# Side-chain swaps in a minibinder against a Solanoideae FBD domain-containing protein

The target was an FBD domain-containing protein from Solanoideae.

Target sequence: MILIIVFSSKLLSARIVPNGQPSTLNCLWHLYLDVNFSKMGQISNVLQLIESSPNLRKLRISVHHHGTSDNAEAILKYLDTPSCLEQPLDKLEHVAINSFSSSKTELLFVKLLLSHTPSLLKMCIDQLADIDVDIALELMRFPRASPRAELFYSRITL

Starting minibinder sequence: NDELSAEIIFDEDEEGEEAEKKRQLAQEAAQLFVQLQQVFDKNGGKNSEEYKEIFQQFLSKLNKIAQ

Computed backbone of the complex, before any changes:
């Protein structure tokens, strides 16, 4: 797994009321992650990092398809629990997901993000395989916390 | 091979001793992030005290880089 974190050199000062959460990453605006969705620990760590980053504006996830796999049923159950992502990502405006494979865990993760991103402007999902119409319809039907969010589902062109 | 790895890159154009300090902190944070996945597997989740402690150390190092 590869983790790439890009810090902005321009820090925005927290204003007015101190946050009661001493363990937040207020400086993190852009996050790029390489995630294996067959590993519950990687999914949990990503969600913890995102939830700890209240000023996150851009998230890019590259889906990693190699390595050992955890029990898929257990991962789906974990993602369906309220505690996996408790706080909305209020400033997240752009999400990109690359190398999407339309697995059940990947779809549920997208559903989770769409329901917790009230300021989302754009989500781009790309994959190597040809577009599956049934998957595209499922993605477009997911509830969106941001009614103006645009969702793009496309094949990667080389 | 598919060994667990993490890299932390920050977008700052500092040089000298301050930049080296930030690179060292980034390396330590990357090691902690890899360790989080091992501890998650060992303890069966994120609710163990060991996981919580390592996650706090990870955040602390990232916040020092941002300073």
């Amino acid at each position: 797994m590869i983790l790439i974190i890009v810090f902005s050199s321009k820090l925005l000062s927290a204003r007015i009321v101190p946050n009661g959460q001493p363990s937040t990453l207020n400086c993190l605006w852009h996050l790029y992650l390489d995630v294996n969705f067959s590993k519950m620990g990687q999914i949990s760590n990503v969600l913890q990092l995102i939830e700890s980053s209240p000023n996150l504006r851009k998230l890019r996830i590259s889906v990693h398809h190699h390595g050992t796999s955890d029990n898929a049923e257990a991962i789906l159950k974990y993602l369906d629990t309220p505690s996996c992502l408790e706080q909305p990502l209020d400033k997240l405006e752009h999400v990109a997901i690359n190398s999407f494979s339309s697995s059940k865990t990947e779809l549920l993760f997208v559903k989770l993000l769409l329901s917790h991103t009230p300021s989302l402007l754009k989500m781009c999902i790309d994959q190597l395989a040809d577009i599956d119409v049934d998957i595209a319809l499922e993605l477009m039907r997911f509830p969106r916390a941001s009614p103006r969010a645009e969702l793009f589902y496309s094949r990667i062109t080389l | 091979n598919d060994e667990l790895s993490a890299e932390i890159i920050f977008d700052e154009d500092e040089e000298g001793e301050e930049a080296e300090k930030k690179r060292q902190l980034a390396q330590e944070a990357a090691q902690l992030f890899v360790q989080l996945q091992q501890v998650f597997d060992k303890n069966g989740g994120k609710n163990s005290e060991e996981y919580k402690e390592i996650f706090q150390q990870f955040l602390s190092k990232l916040n020092k880089i941002a300073q």

All structures and binding effects were computed rather than measured, and may be mistaken.

## Q to L at position 31

Swapping Q for L in the binder's first helix left predicted affinity essentially unchanged. Neither residue made steady contact with the target. Some contacts near the binder's N-terminus dropped out at no evident cost, and the starting sequence remained the working design.

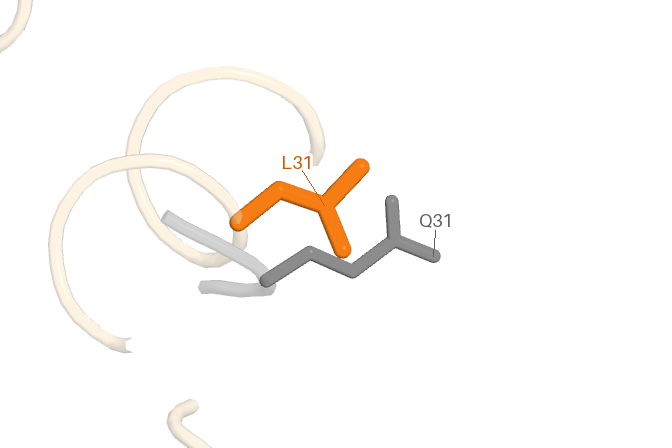
Q to L at binder position 31, with no target residue near enough to draw; close-ups show old side chains in gray, new ones in orange and target residues in blue. Each close-up shows one of several predicted models, with close polar atoms joined by dashes; some don't hold up in repeat predictions, and the text doesn't count them.

## F to W at position 33

Predicted affinity increased greatly with W at this first-helix position. F33 had packed against target M1, L3 and N45, whereas W33 lay against M1, N45 and L49. Binder Y51 also gained packing on target N45, and binder A66 on target F7. The larger indole ring probably filled this mostly nonpolar site better. This variant became the working design.

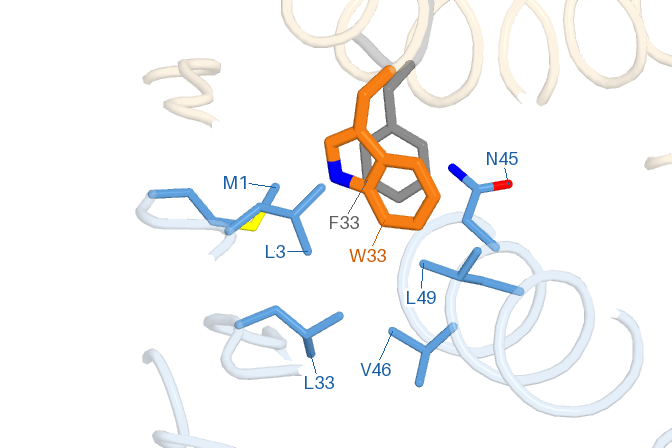
F to W at binder position 33, among target M1, L3, L33, N45, V46 and L49.

## I to Y at position 9

This swap in the binder's strand increased predicted affinity and was carried forward. Both residues packed on target I4, but Y9 lacked the backbone hydrogen bond to target I5, and binder I65 and A66 lost contact with target F7. An aromatic ring may cover the nonpolar target strand better, although the contacts did not explain the gain.

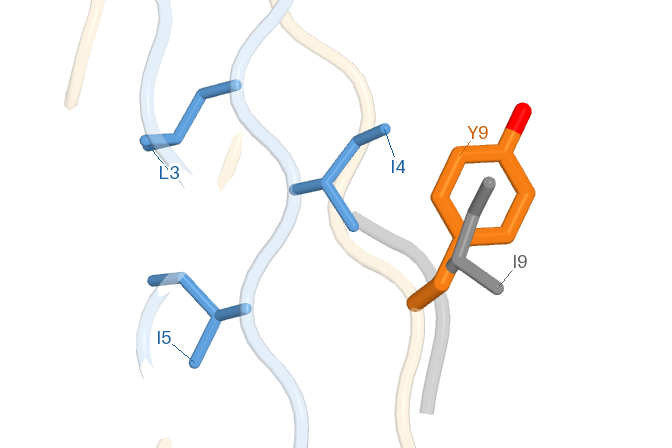
I to Y at binder position 9, beside target L3, I4 and I5.

## E to D at position 3 and L to F at position 36

Together, these swaps produced a large decrease in predicted affinity and were discarded. Binder loop position 3 had no steady contact with either residue. In the first helix, L36 had only grazed target N45, while F36 packed against it and binder Q37 gained a hydrogen bond to it. Binder K46, however, lost target Q48 and S83. The ring may have shifted the helix, but neither swap was tested alone.

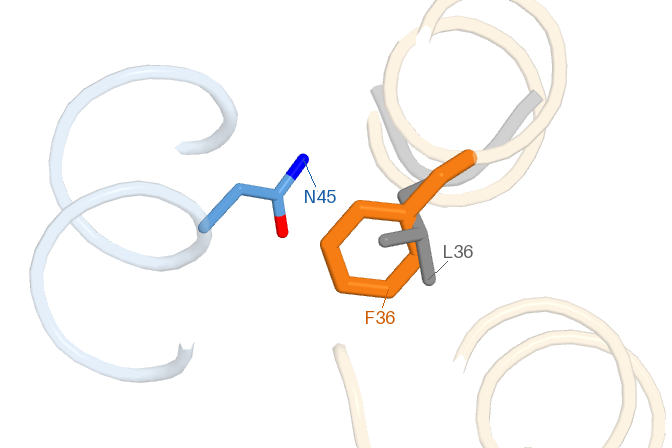
L to F at binder position 36, next to target N45.

## K to N at position 46

Predicted affinity held steady after this swap in the loop between the binder's helices. K46 had packed on target Q48 and hydrogen-bonded to the backbone of S83; the shorter N46 bonded to target S44 instead. One polar contact apparently compensated for the other. The working design kept K46.

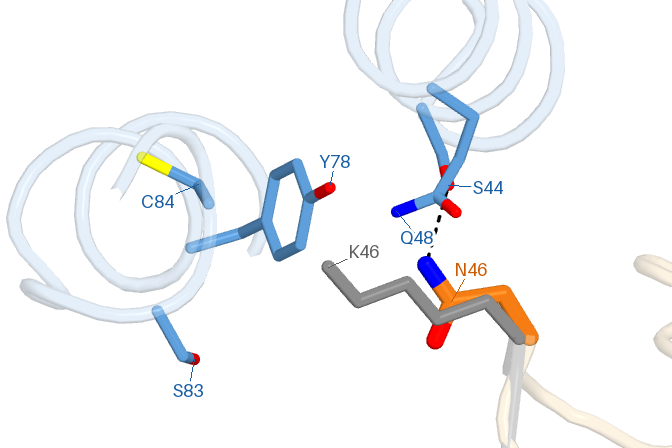
K to N at binder position 46, near target S44, Q48, Y78, S83 and C84.

## L to Y at position 59

Placing Y here in the binder's second helix decreased predicted affinity sharply. L59 had packed on target S23 and S52. Y59 retained both, reached L25 and hydrogen-bonded to S52, but binder F55 lost target S52 and binder K46 lost target Q48 and S83. The bulkier ring probably displaced neighboring parts of the interface, outweighing its own added contacts. L59 was retained.

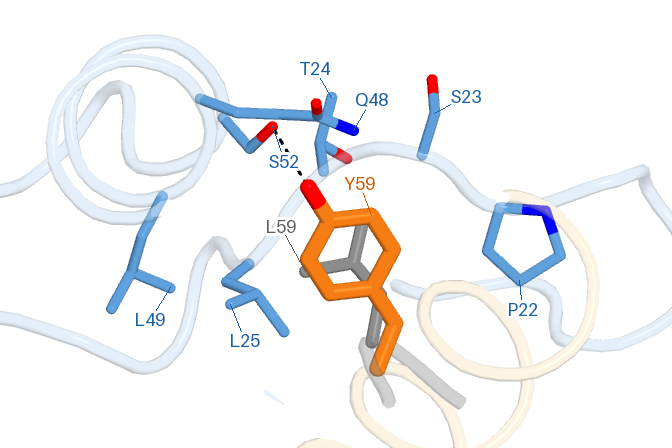
L to Y at binder position 59, with target S23, L25 and S52 among the surrounding residues.

## L to D at position 4 and F to Y at position 10

Predicted affinity increased with this pair, and both swaps entered the working design. Neither L nor D at binder loop position 4 contacted the target steadily, and strand residue Y10 packed on target F7 as F10 had. Binder E3 gained hydrogen bonds to target T68, including its backbone. A more polar loop may have settled differently, but the gain could not be assigned to either swap.

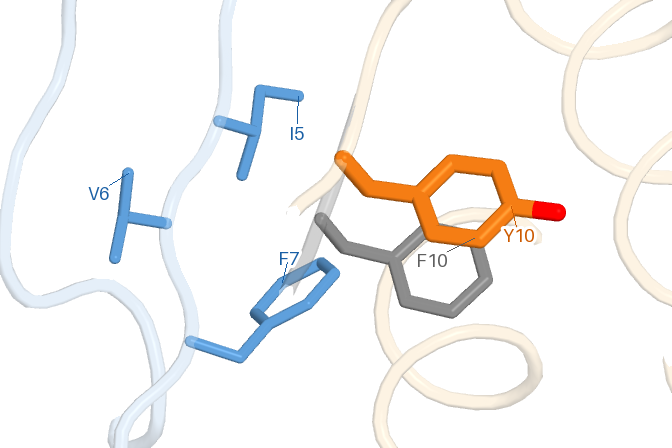
F to Y at binder position 10, alongside target I5, V6 and F7.

## Q to L at position 31, on the updated design

Repeating this first-helix swap again made no appreciable difference to predicted affinity. Both side chains stayed clear of the target, so added hydrophobicity presumably had nothing to engage. Q31 stayed.

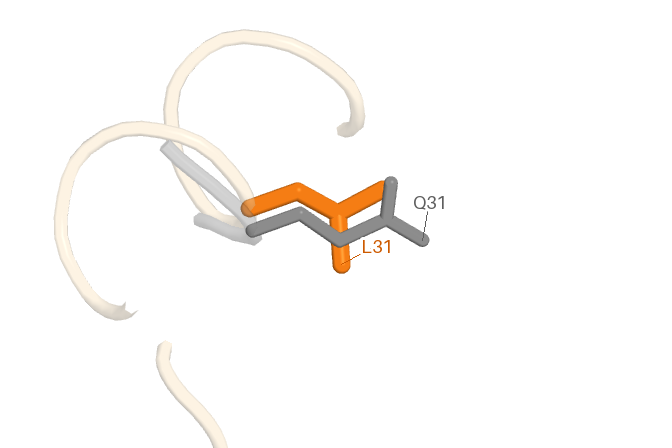
Q to L at binder position 31, with no target residue within drawing range.

## Y to L at position 51 and Q to Y at position 67

A steep decrease in predicted affinity followed these swaps, and both were dropped. The variant could not be placed reliably on the target. Y51, in the binder's second helix, had hydrogen-bonded to target N45 and packed on Q48, while the binder's terminal Q67 had made no steady contact. Leucine cannot form that side-chain bond, making position 51 the likelier cause, though it was not isolated.

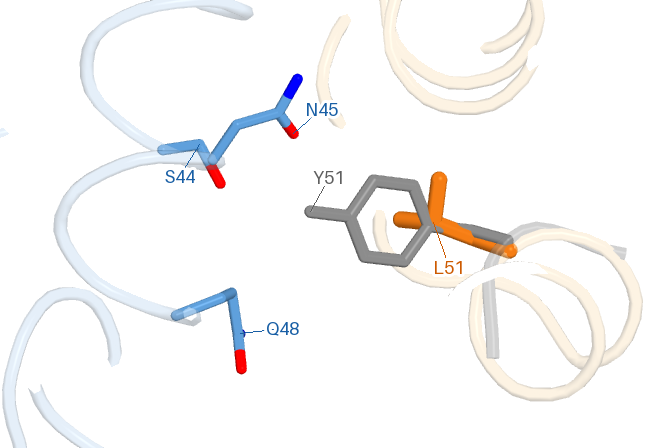
Y to L at binder position 51, overlaid on the earlier design's pose near target S44, N45 and Q48.

## Q to K at position 27

Adding a positive charge here in the binder's first helix left predicted affinity about level. K27, like Q27, found no lasting partner on the target, and the swap was not adopted.

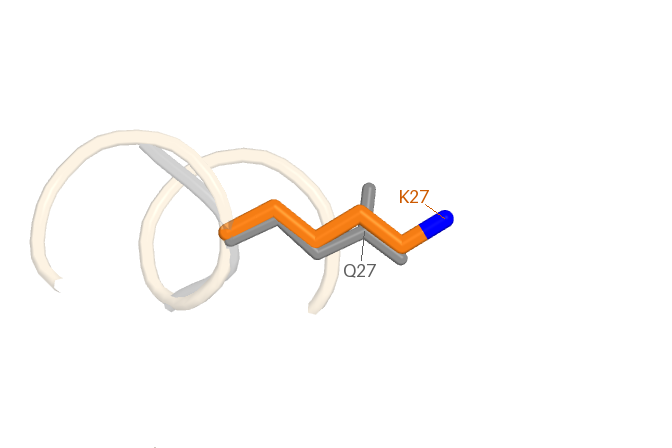
Q to K at binder position 27, too far from the target for any of its residues to appear.

## Q to I at position 38

Predicted affinity scarcely moved with I at this first-helix position, where neither residue engaged the target steadily. Binder E3 exchanged its bonds to target T68 for packing on H64, and binder Q37 gained a hydrogen bond to target Q42. The T68 bonds therefore seemed replaceable. The working design kept Q38.

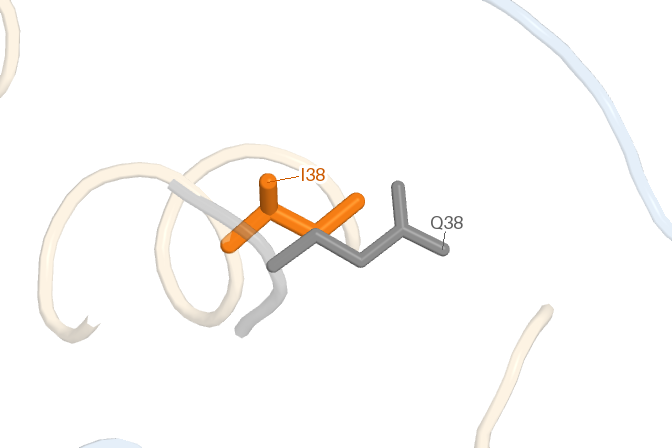
Q to I at binder position 38, with no target residue close enough to show.

## W to Y at position 33

This swap decreased predicted affinity. In the working design, W33 spanned target M1, L3, N45 and L49, whereas Y33 kept only N45. Binder Y51 lost target Q48, and binder E3 lost target T68. Together with the earlier F, this suggested that a single ring was too small for the site. W33 was retained.

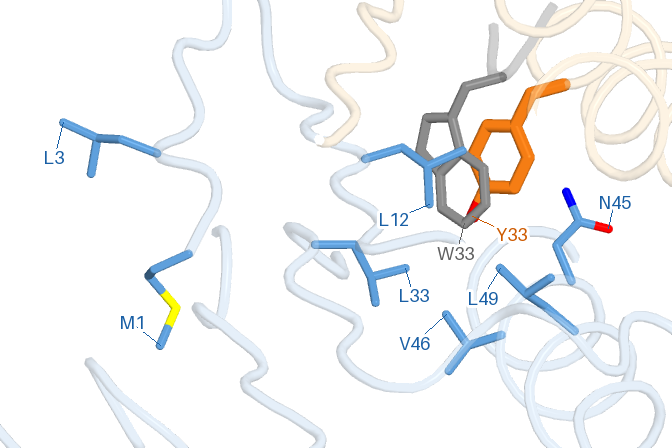
W to Y at binder position 33, with nearby target residues including M1, L3, N45 and L49.

## F to N at position 55 and K to Q at position 64

Predicted affinity decreased with these second-helix swaps, and neither was kept. Binder F55 had packed across target Q48, L49 and S52, but the small, polar N55 only brushed Q48. Binder K46 and Y51 also lost their packing on that residue. Position 64 made no steady contact before or after, so removing the ring was the more plausible, though unconfirmed, cause.

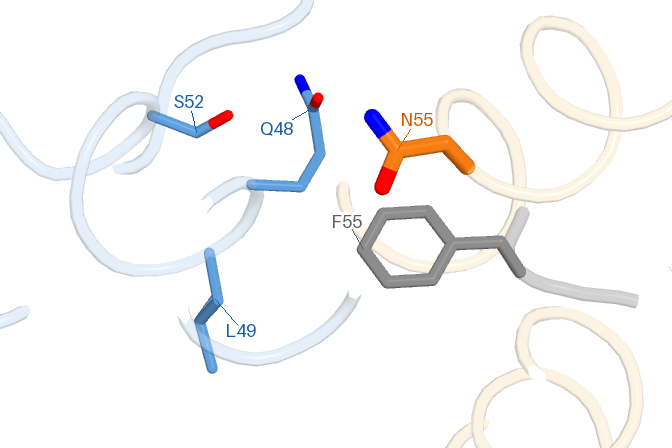
F to N at binder position 55, facing target Q48, L49 and S52.

## E to P at position 7

Proline in the binder's strand caused a large decrease in predicted affinity. E7 had formed backbone hydrogen bonds with target M1 and L3; P7 kept only the link to L3, and binder E3 lost target T68. Proline lacks a backbone NH and restricts chain geometry, which probably disturbed the strand pairing. E7 stayed.

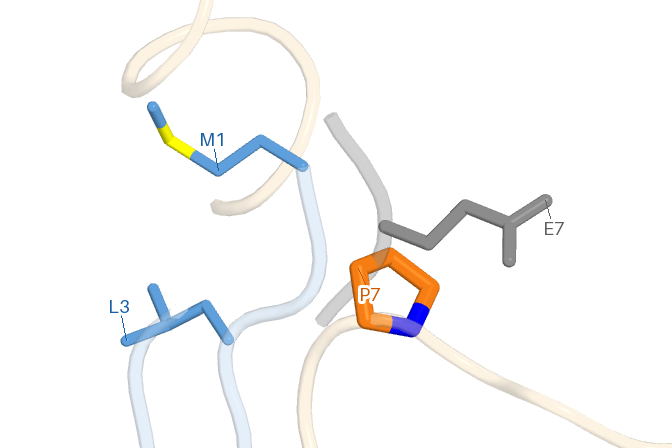
E to P at binder position 7, opposite target M1 and L3.

## Q to M at position 37

Predicted affinity decreased with M at this first-helix position, so Q37 was kept. Both residues packed on target Q42, and binder W33 even gained contact with target V46. The contacts offered no clear explanation, although an amide may suit the polar surroundings better than methionine.

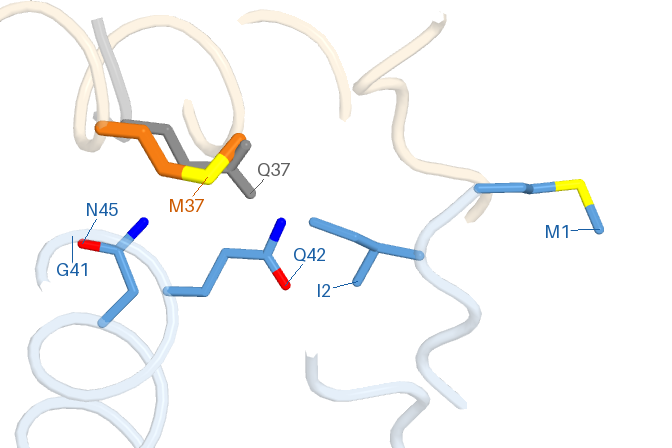
Q to M at binder position 37, near target M1, I2, G41, Q42 and N45.

## D to E at position 41

Lengthening this acidic residue in the binder's first helix had little effect on predicted affinity. E41 formed a salt bridge with target K39 but, like D41, sat close to the negatively charged target D70. The new ion pair may have been too exposed to add much. D41 remained.

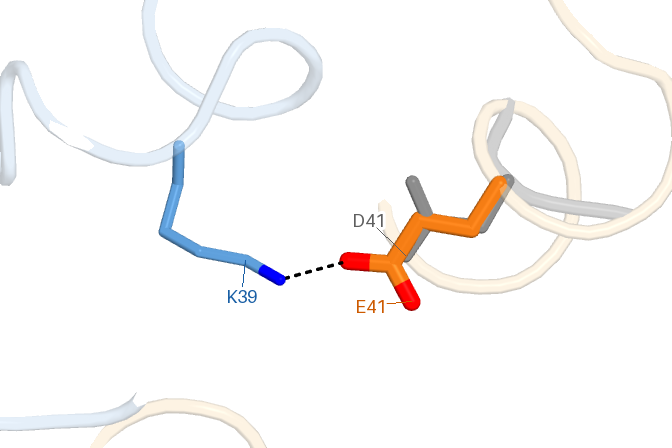
D to E at binder position 41, beside target K39.

## E to A at position 7 and L to Y at position 59

This combination decreased predicted affinity greatly and was discarded. In the binder's strand, A7 lost the backbone bonds to target M1 and L3 and only skimmed I2, L3 and I4. In the second helix, Y59 packed on target S23, L25 and S52, as L59 had, and added a hydrogen bond to S52. Binder K46 again lost target Q48. Y59 alone had already caused a large predicted decrease, so the effect of A7 remained unresolved.

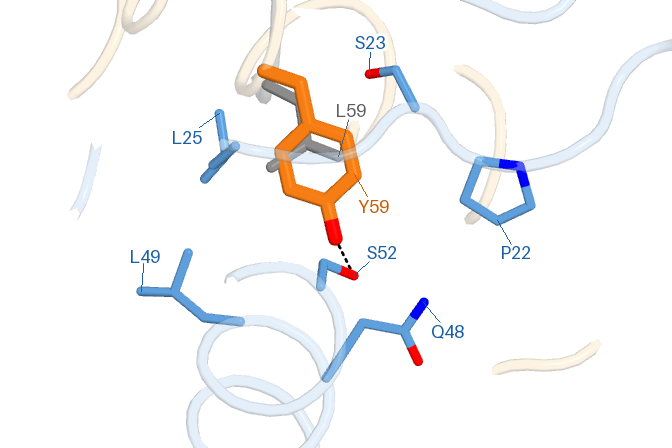
L to Y at binder position 59, near target P22, S23, L25, Q48, L49 and S52.

## Final design and target preferences

The best design carried L to D at position 4, I to Y at position 9, F to Y at position 10 and F to W at position 33. Its interface was modelled with confidence, and its predicted affinity was far above that of the starting design.

Final sequence: NDEDSAEIYYDEDEEGEEAEKKRQLAQEAAQLWVQLQQVFDKNGGKNSEEYKEIFQQFLSKLNKIAQ

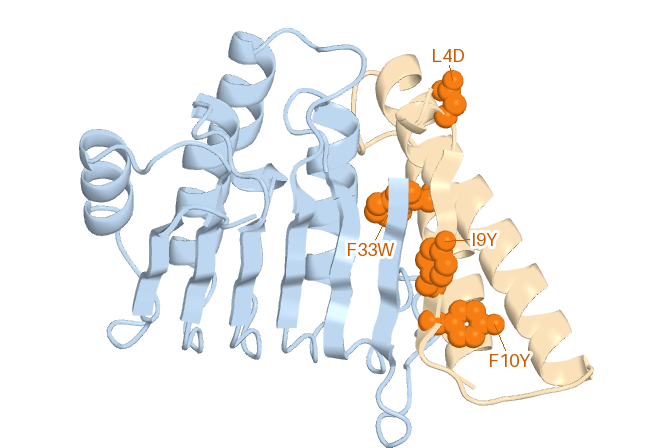
The final complex, with the target in pale blue, the binder in pale orange and side chains that differ from the start as orange spheres.

The predictions favored a binder strand paired with the target's N-terminal strand through backbone bonds from positions 7 and 9. Y was preferred to I at position 9, and in the final model it covered target I2 and I4 and bonded to the backbone of L3 and I5. On the helices, they favored W at 33 against target M1, L3, N45 and L49, Q over M at 37, and the compact L at 59. Evidence from paired swaps also supported a hydrogen-bonding aromatic at 51 and a nonpolar ring at 55.

The predictions argued against proline at binder position 7, smaller rings at 33, Y at 59 and, less certainly, F at 36. Swaps at the noncontacting positions 27, 31 and 38, and new polar contacts from 41 and 46, brought no predicted benefit.